Nanobody variants against a UPF0033 domain-containing protein

The target is a UPF0033 domain-containing protein from Actinomycetota.

Target sequence: MIELDCLGQRCPLPVIALARRIRDVAIGEVVRVLADDPAAANDIPAWCRMKQQEYLGSPEADAFEVRRLS

Starting nanobody (numbered sequentially, not by an antibody scheme): QVQLQESGGGLVQAGGSLRLSCTTSGFTDDFFALSWFRQAPGEEREFVGEIISFSGTTRYADSVKGRFTISRDNAKNTFYLQMNSLKTEDTAVYYCARLRRDYDDPYDEKGYDPWGQGTQVTVSS

The predicted pose of the binder on its target:
Amino acid sequence: MIELDCLGQRCPLPVIALARRIRDVAIGEVVRVLADDPAAANDIPAWCRMKQQEYLGSPEADAFEVRRLS
Amino acid sequence: QVQLQESGGGLVQAGGSLRLSCTTSGFTDDFFALSWFRQAPGEEREFVGEIISFSGTTRYADSVKGRFTISRDNAKNTFYLQMNSLKTEDTAVYYCARLRRDYDDPYDEKGYDPWGQGTQVTVSS
Repeated sequence: MIELDCLGQRCPLPVIALARRIRDVAIGEVVRVLADDPAAANDIPAWCRMKQQEYLGSPEADAFEVRRLS
Repeated sequence: QVQLQESGGGLVQAGGSLRLSCTTSGFTDDFFALSWFRQAPGEEREFVGEIISFSGTTRYADSVKGRFTISRDNAKNTFYLQMNSLKTEDTAVYYCARLRRDYDDPYDEKGYDPWGQGTQVTVSS
């Protein structure tokens, strides 16, 4: 699991970081994104649907977890 | 190659409406956002608004919020800027631009490539 610190960044910047860094983990591994822009709660799951990655949910405030599937 | 072309500019009286189009080609799945900027004579380019490609989320500069709306038509590869309640201060060349993957400020014009050629909007009193 890697963790991306995107606090203070406006969308779509947390999603750009996720897209860049998800290639750095093996398929089946998790990327955690820290983001406090309210739009991230909509944009991260939407990006996962578009890219066919697994959105695992938000285990705590301002944290979003994504599993690499491809 | 990625290309953008604005159209729909013209002369309109204050209080009127105008819809601009931004036709896109060569975009890939890596596309994150498209934004509208404007530039009045002698001024720097000013952010107007953006649309997030994969979610449809929109955001606007305070100066146009409530008057301007960004939308898209995926079937035509076209983005629109609907401008209502136009003011003389809205007179400018309007540009559409794609947010670069490697830039970290969506309000800064340096974060965009490519740009369209621009379309002139003139609002008379």

All structures and binding effects described here are computed, not measured.

The first mutant carries Ile52Ser in CDR2, where the isoleucine rests against target Pro12. Judged against the starting design, which is the initial baseline, the mutation confers greatly diminished predicted binding. No reliable binding mode emerges, probably because a small polar serine cannot replace the nonpolar surface that meets the proline ring. Ile52 is retained.

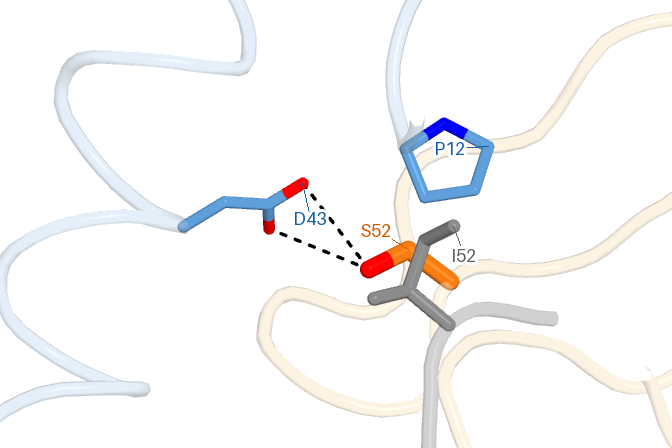
Ile52Ser beside target Pro12 and Asp43, with the old side chain gray, the new one orange and target residues blue. In every panel, a dashed line is a polar contact in that particular model; a bond that most other predictions lack is treated as absent in the text.

Phe54Leu and Ser55His alter adjacent CDR2 positions. Phe54 lies against target Val15, Asp43, Ala46, Trp47 and Met50, while binder Ser55 touches and hydrogen-bonds to target Asp43. The mutant behaves in the prediction as a severely compromised binder and is set aside. Its placement on the target is uncertain. Leucine may cover the helical patch less fully, and histidine may crowd the aspartate, but their effects cannot be separated.

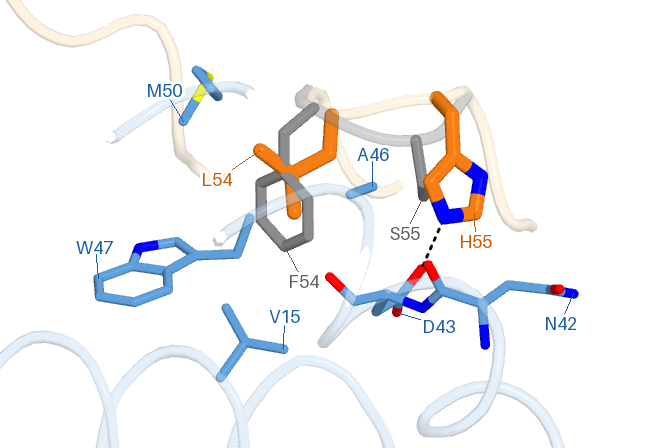
Phe54Leu and Ser55His with target Val15, Asn42, Asp43, Ala46, Trp47 and Met50.

Ile52Gly removes the binder side chain that contacts target Pro12. Modelled engagement with the target fades sharply, and the baseline is unchanged. As with serine, the complex cannot be modelled with confidence. The shared result suggests that missing nonpolar bulk is the problem, although glycine may also loosen the loop.

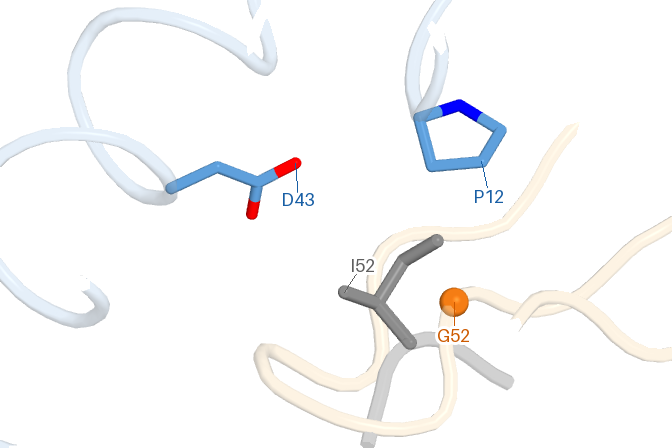
Ile52Gly near target Pro12 and Asp43.

Pro106Ile replaces a CDR3 proline that touches target Leu13. The mutation helps predicted binding greatly, and this mutant becomes the baseline. Ile106 keeps the leucine contact and also reaches target Arg10. Elsewhere, binder Ala33 settles against target Pro12, and binder Tyr107 loses its hydrogen bond to target Arg10. The branched side chain probably offers more surface to the arginine, whose long hydrocarbon stem can take part in nonpolar packing.

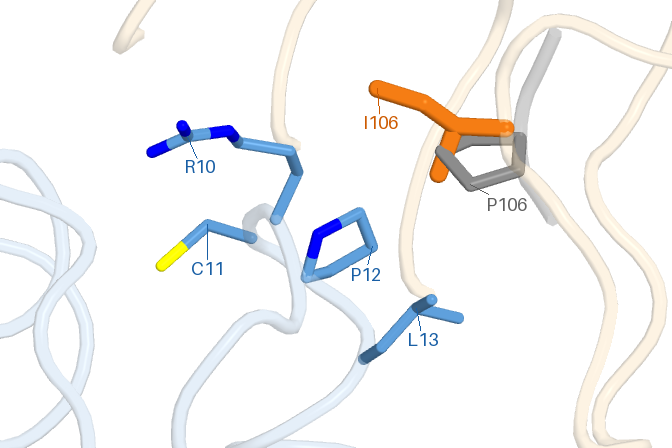
Pro106Ile alongside target Arg10, Cys11, Pro12 and Leu13.

Ile106Val shortens by one carbon the binder side chain that now spans target Arg10 and Leu13. The computed effect is reduced engagement relative to the baseline, so Ile106 stays. Valine touches only the leucine, and although binder Tyr107 regains its hydrogen bond to target Arg10, this apparently does not compensate. Both proline and valine fall short of the arginine, which suggests that the reach of isoleucine matters.

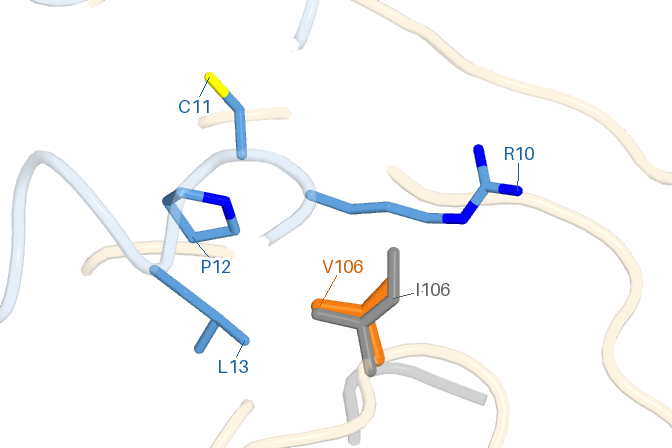
Ile106Val alongside target Arg10, Cys11, Pro12 and Leu13.

Phe54Tyr and Ser55Lys change the binder ring that lies on the patch around target Trp47 and the serine that hydrogen-bonds to target Asp43. Judged against the baseline, the predicted hold on the target is far looser, and neither mutation is kept. No dependable arrangement is obtained from which to read contacts. The tyrosine hydroxyl may be hard to bury, and lysine, despite a charge complementary to aspartate, may be too long for this position.

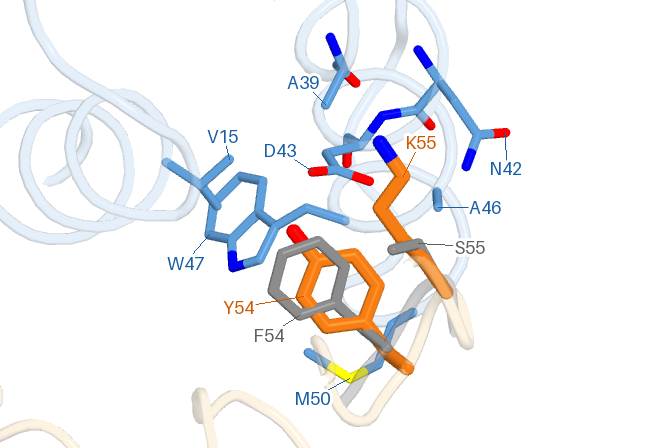
Phe54Tyr and Ser55Lys, superimposed on the earlier design's pose, with target Val15, Asp43, Ala46, Trp47 and Met50.

Phe32Tyr in CDR1 is paired with Leu99Phe in CDR3. In the baseline, Phe32 contacts target Pro12, Val15, Ile16 and Ala19, whereas binder Leu99 meets only the proline. Together the mutations confer improved predicted binding, and both enter the baseline. Tyr32 keeps its predecessor's contacts except target Ala19, and binder Phe99 spreads across target Pro12, Leu13 and Ile16. Binder Asp29 gains a salt bridge to target Lys51, and binder Ile52 and Thr57 reach target Cys11 and Ala39, respectively. Binder Thr57 also loses its hydrogen bond to target Asn42, and binder Ile106 leaves target Leu13. Broader coverage of the nonpolar helix is a plausible explanation, though neither mutation can be credited alone.

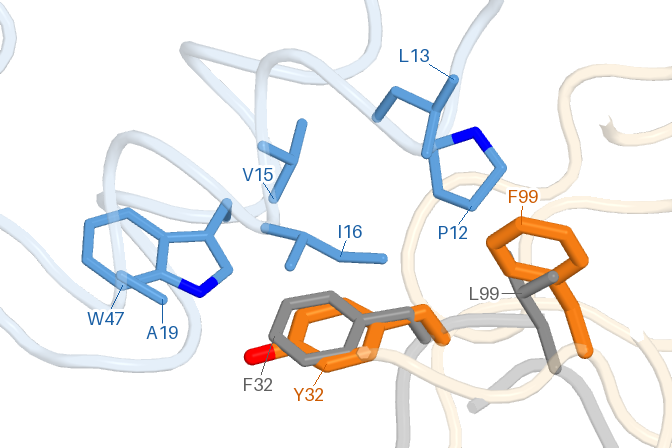
Phe32Tyr and Leu99Phe with target Pro12, Leu13, Val15, Ile16 and Ala19.

Tyr32His and Thr57Ser come next. Binder Tyr32 covers target Pro12, Val15 and Ile16, and binder Thr57 touches target Ala39 and hydrogen-bonds to target Asp43. The mutant is modelled as a much poorer binder and is not carried forward. His32 makes no persistent contact, while Ser57 hydrogen-bonds to target Asn42 and Asp43. The salt bridge from binder Asp29 to target Lys51 disappears, as does contact between binder Arg101 and target Ile16. The smaller, more polar histidine ring seems the likelier cause, since it withdraws from a hydrophobic surface.

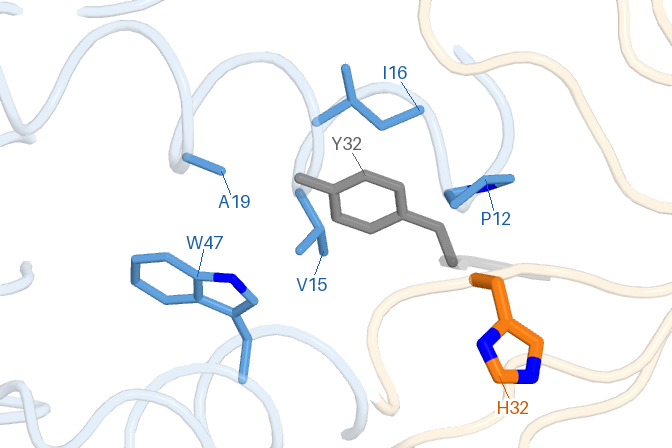
Tyr32His facing target Pro12, Val15, Ile16 and Ala19.

Ile52Tyr and Ile106Phe put aromatic rings in place of two binder isoleucines, the former touching target Cys11, Pro12 and Asp43 and the latter target Arg10. Engagement is expected to fade markedly, so both isoleucines remain. Tyr52 hydrogen-bonds to the backbone of target Cys11 and contacts target Cys11, Ala39 and Asp43, but leaves the proline. Binder Phe106 finds no stable partner. Binder Phe54 and Thr57 lose their respective contact and hydrogen bond with target Asp43, and binder Arg101 parts from target Ile16. The larger rings may displace their neighbors at a cost that the new hydrogen bond cannot repay.

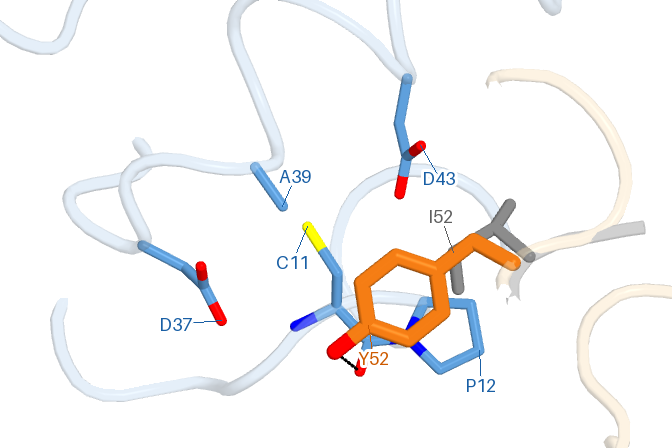
Ile52Tyr among target Cys11, Pro12, Asp37, Ala39 and Asp43.

Thr57Ser is now combined with Arg101Ala in CDR3. The threonine contacts target Ala39 and hydrogen-bonds to target Asp43, and the arginine leans on target Ile16. The pair helps binding in the prediction and defines a new baseline. Binder Ser57 hydrogen-bonds to both target Asn42 and Asp43, and binder Ala101 forms a backbone hydrogen bond with target Arg20. Serine may orient its hydroxyl more freely, while alanine removes a positive charge near a basic part of the target. Their shares are unresolved, but the tolerance of Ser57 here supports Tyr32His as the main liability in the earlier pairing.

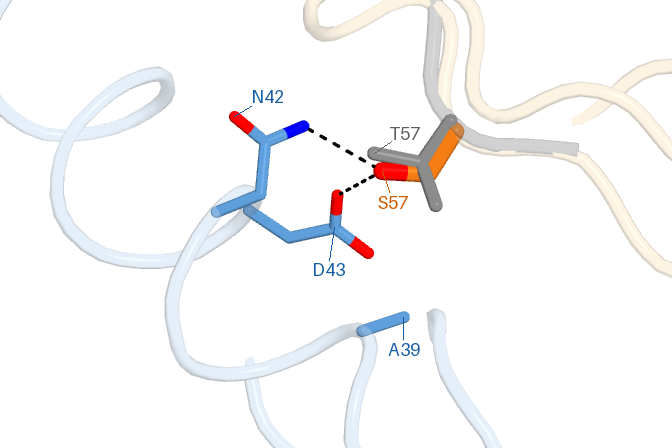
Thr57Ser next to target Ala39, Asn42 and Asp43.

Ile52Phe alone enlarges the binder side chain seated against target Cys11, Pro12 and Asp43. The predicted effect is greatly reduced engagement relative to the baseline, which stands. Phe52 keeps the proline and aspartate contacts but loses the cysteine. Binder Phe54 trades target Asp43 for Lys51, and binder Ser57 loses its hydrogen bond to target Asn42, which binder Ser55 now touches. Binder Tyr107 hydrogen-bonds to target Arg10. These shifts suggest that a ring at position 52 disturbs the seating of CDR2, so hydrophobicity alone seems insufficient.

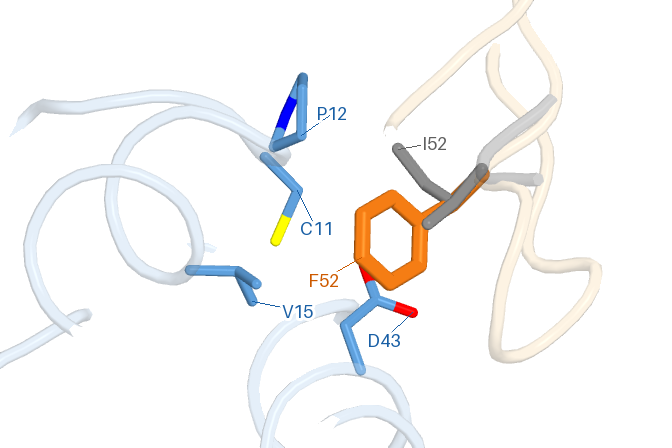
Ile52Phe with target Cys11, Pro12, Val15 and Asp43.

Phe54His and Ala101Trp replace the binder ring on target Val15, Asp43, Ala46, Trp47 and Met50 and the alanine that makes a backbone hydrogen bond with target Arg20. The modelled hold on the target is much looser than that of the baseline, and both mutations are dropped. The mutant has no well-defined position on the target. Histidine is probably too polar for the largely hydrophobic patch, although the bulk of tryptophan could also contribute.

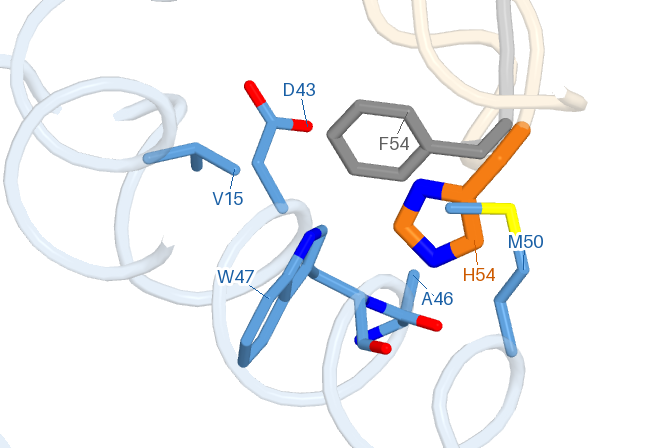
Phe54His, overlaid on the earlier design's pose, with target Val15, Asp43, Ala46, Trp47 and Met50.

Arg59Lys in CDR2 accompanies Tyr107Asn in CDR3. Arg59 forms a salt bridge with target Asp37 and lies against target Arg10 despite their like charges, whereas binder Tyr107 only grazes that target arginine. The mutations confer diminished predicted binding and are not retained. Lys59 preserves the salt bridge but loses contact with target Arg10, which binder Asn107 only brushes. Binder Ser55 gains a backbone hydrogen bond with target Asn42. The flat guanidinium group of arginine may provide packing that lysine lacks, though an effect of losing the tyrosine cannot be excluded.

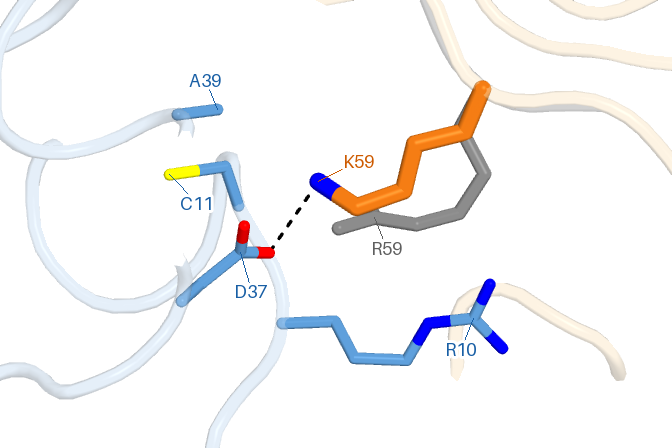
Arg59Lys near target Arg10, Cys11, Asp37 and Ala39.

Glu50Gly and Phe54Met replace a CDR2 glutamate that only skims target Cys11 and Pro12 and the ring covering the patch around target Trp47. The mutant is computed to be a far weaker binder, and the baseline stands. No trustworthy complex emerges, so contacts cannot explain the loss. Flexible methionine may substitute poorly for a flat ring, and glycine may leave a cavity beside the interface.

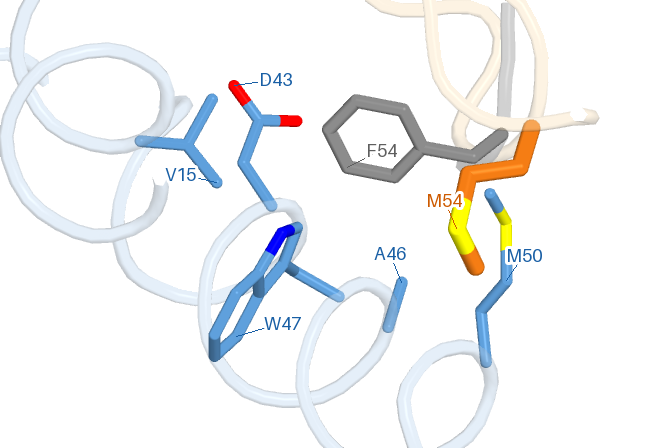
Phe54Met with target Val15, Asp43, Ala46, Trp47 and Met50.

Asp29Ser and Arg59His replace binder residues that form salt bridges with target Lys51 and Asp37, respectively. Predicted engagement remains roughly steady, and the baseline is left unchanged. Both bridges are lost, and Ser29 scarcely reaches the lysine. Binder His59 touches and hydrogen-bonds to target Arg10, which also gains a hydrogen bond from binder Tyr107. These interactions and relief of charge repulsion may offset the losses, or the bridges may contribute little.

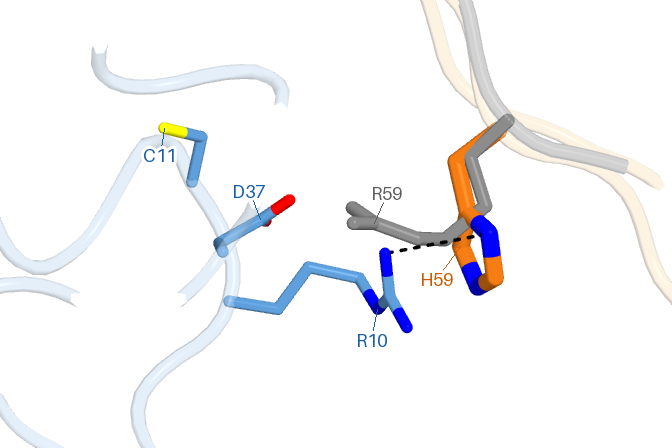
Arg59His near target Arg10, Cys11 and Asp37.

Ile52Trp and Ala101Trp replace the binder isoleucine against target Cys11, Pro12 and Asp43 and the alanine beside target Arg20. The pair hurts predicted binding severely and is not kept. The binding mode is unresolved, but the result fits the other rings tried at position 52 and suggests crowding, to which binder Trp101 may add.

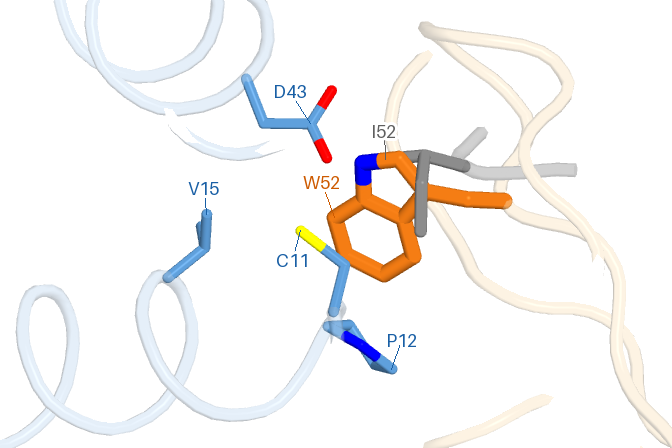
Ile52Trp with target Cys11, Pro12, Val15 and Asp43.

The top-ranked design carries Phe32Tyr, Thr57Ser, Leu99Phe, Arg101Ala and Pro106Ile. Its predicted binding is far better than that of the starting design, and its interface is modelled with confidence.

Final nanobody: QVQLQESGGGLVQAGGSLRLSCTTSGFTDDFYALSWFRQAPGEEREFVGEIISFSGSTRYADSVKGRFTISRDNAKNTFYLQMNSLKTEDTAVYYCARFRADYDDIYDEKGYDPWGQGTQVTVSS

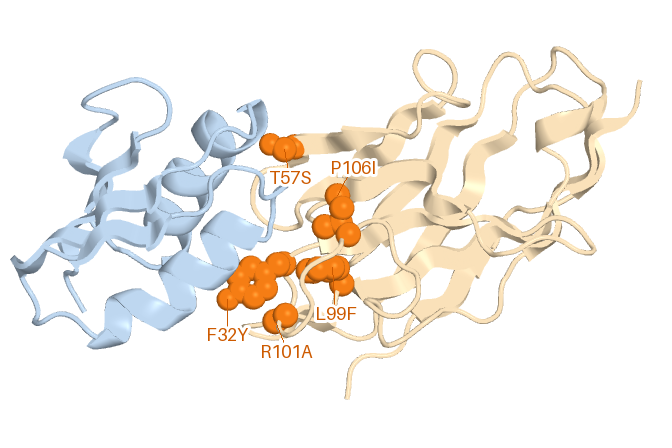
The final complex, with the target pale blue, the binder pale orange and side chains that differ from the start as orange spheres.

The predictions favor closely fitted nonpolar side chains over the target's helices and adjoining loop. Binder position 52 prefers isoleucine against target Pro12, with both smaller and aromatic replacements faring much worse. Position 54 appears to need phenylalanine on the patch around target Trp47, although every replacement came with a second mutation. Tyrosine or phenylalanine at binder position 32 and phenylalanine at 99 cover the surface around target Pro12 and Ile16, while isoleucine at binder position 106 reaches target Arg10.

Around this core, the predictions favor small hydroxyl side chains at binder positions 55 and 57 for target Asp43, arginine or histidine at 59 against target Arg10, and possibly a small neutral residue at 101. The salt bridges to target Asp37 and Lys51 appear replaceable. Proline and valine at binder position 106 are disfavored, as are, on the weaker evidence of paired mutations, histidine at 32 and bulky side chains at 55, 101 and 106.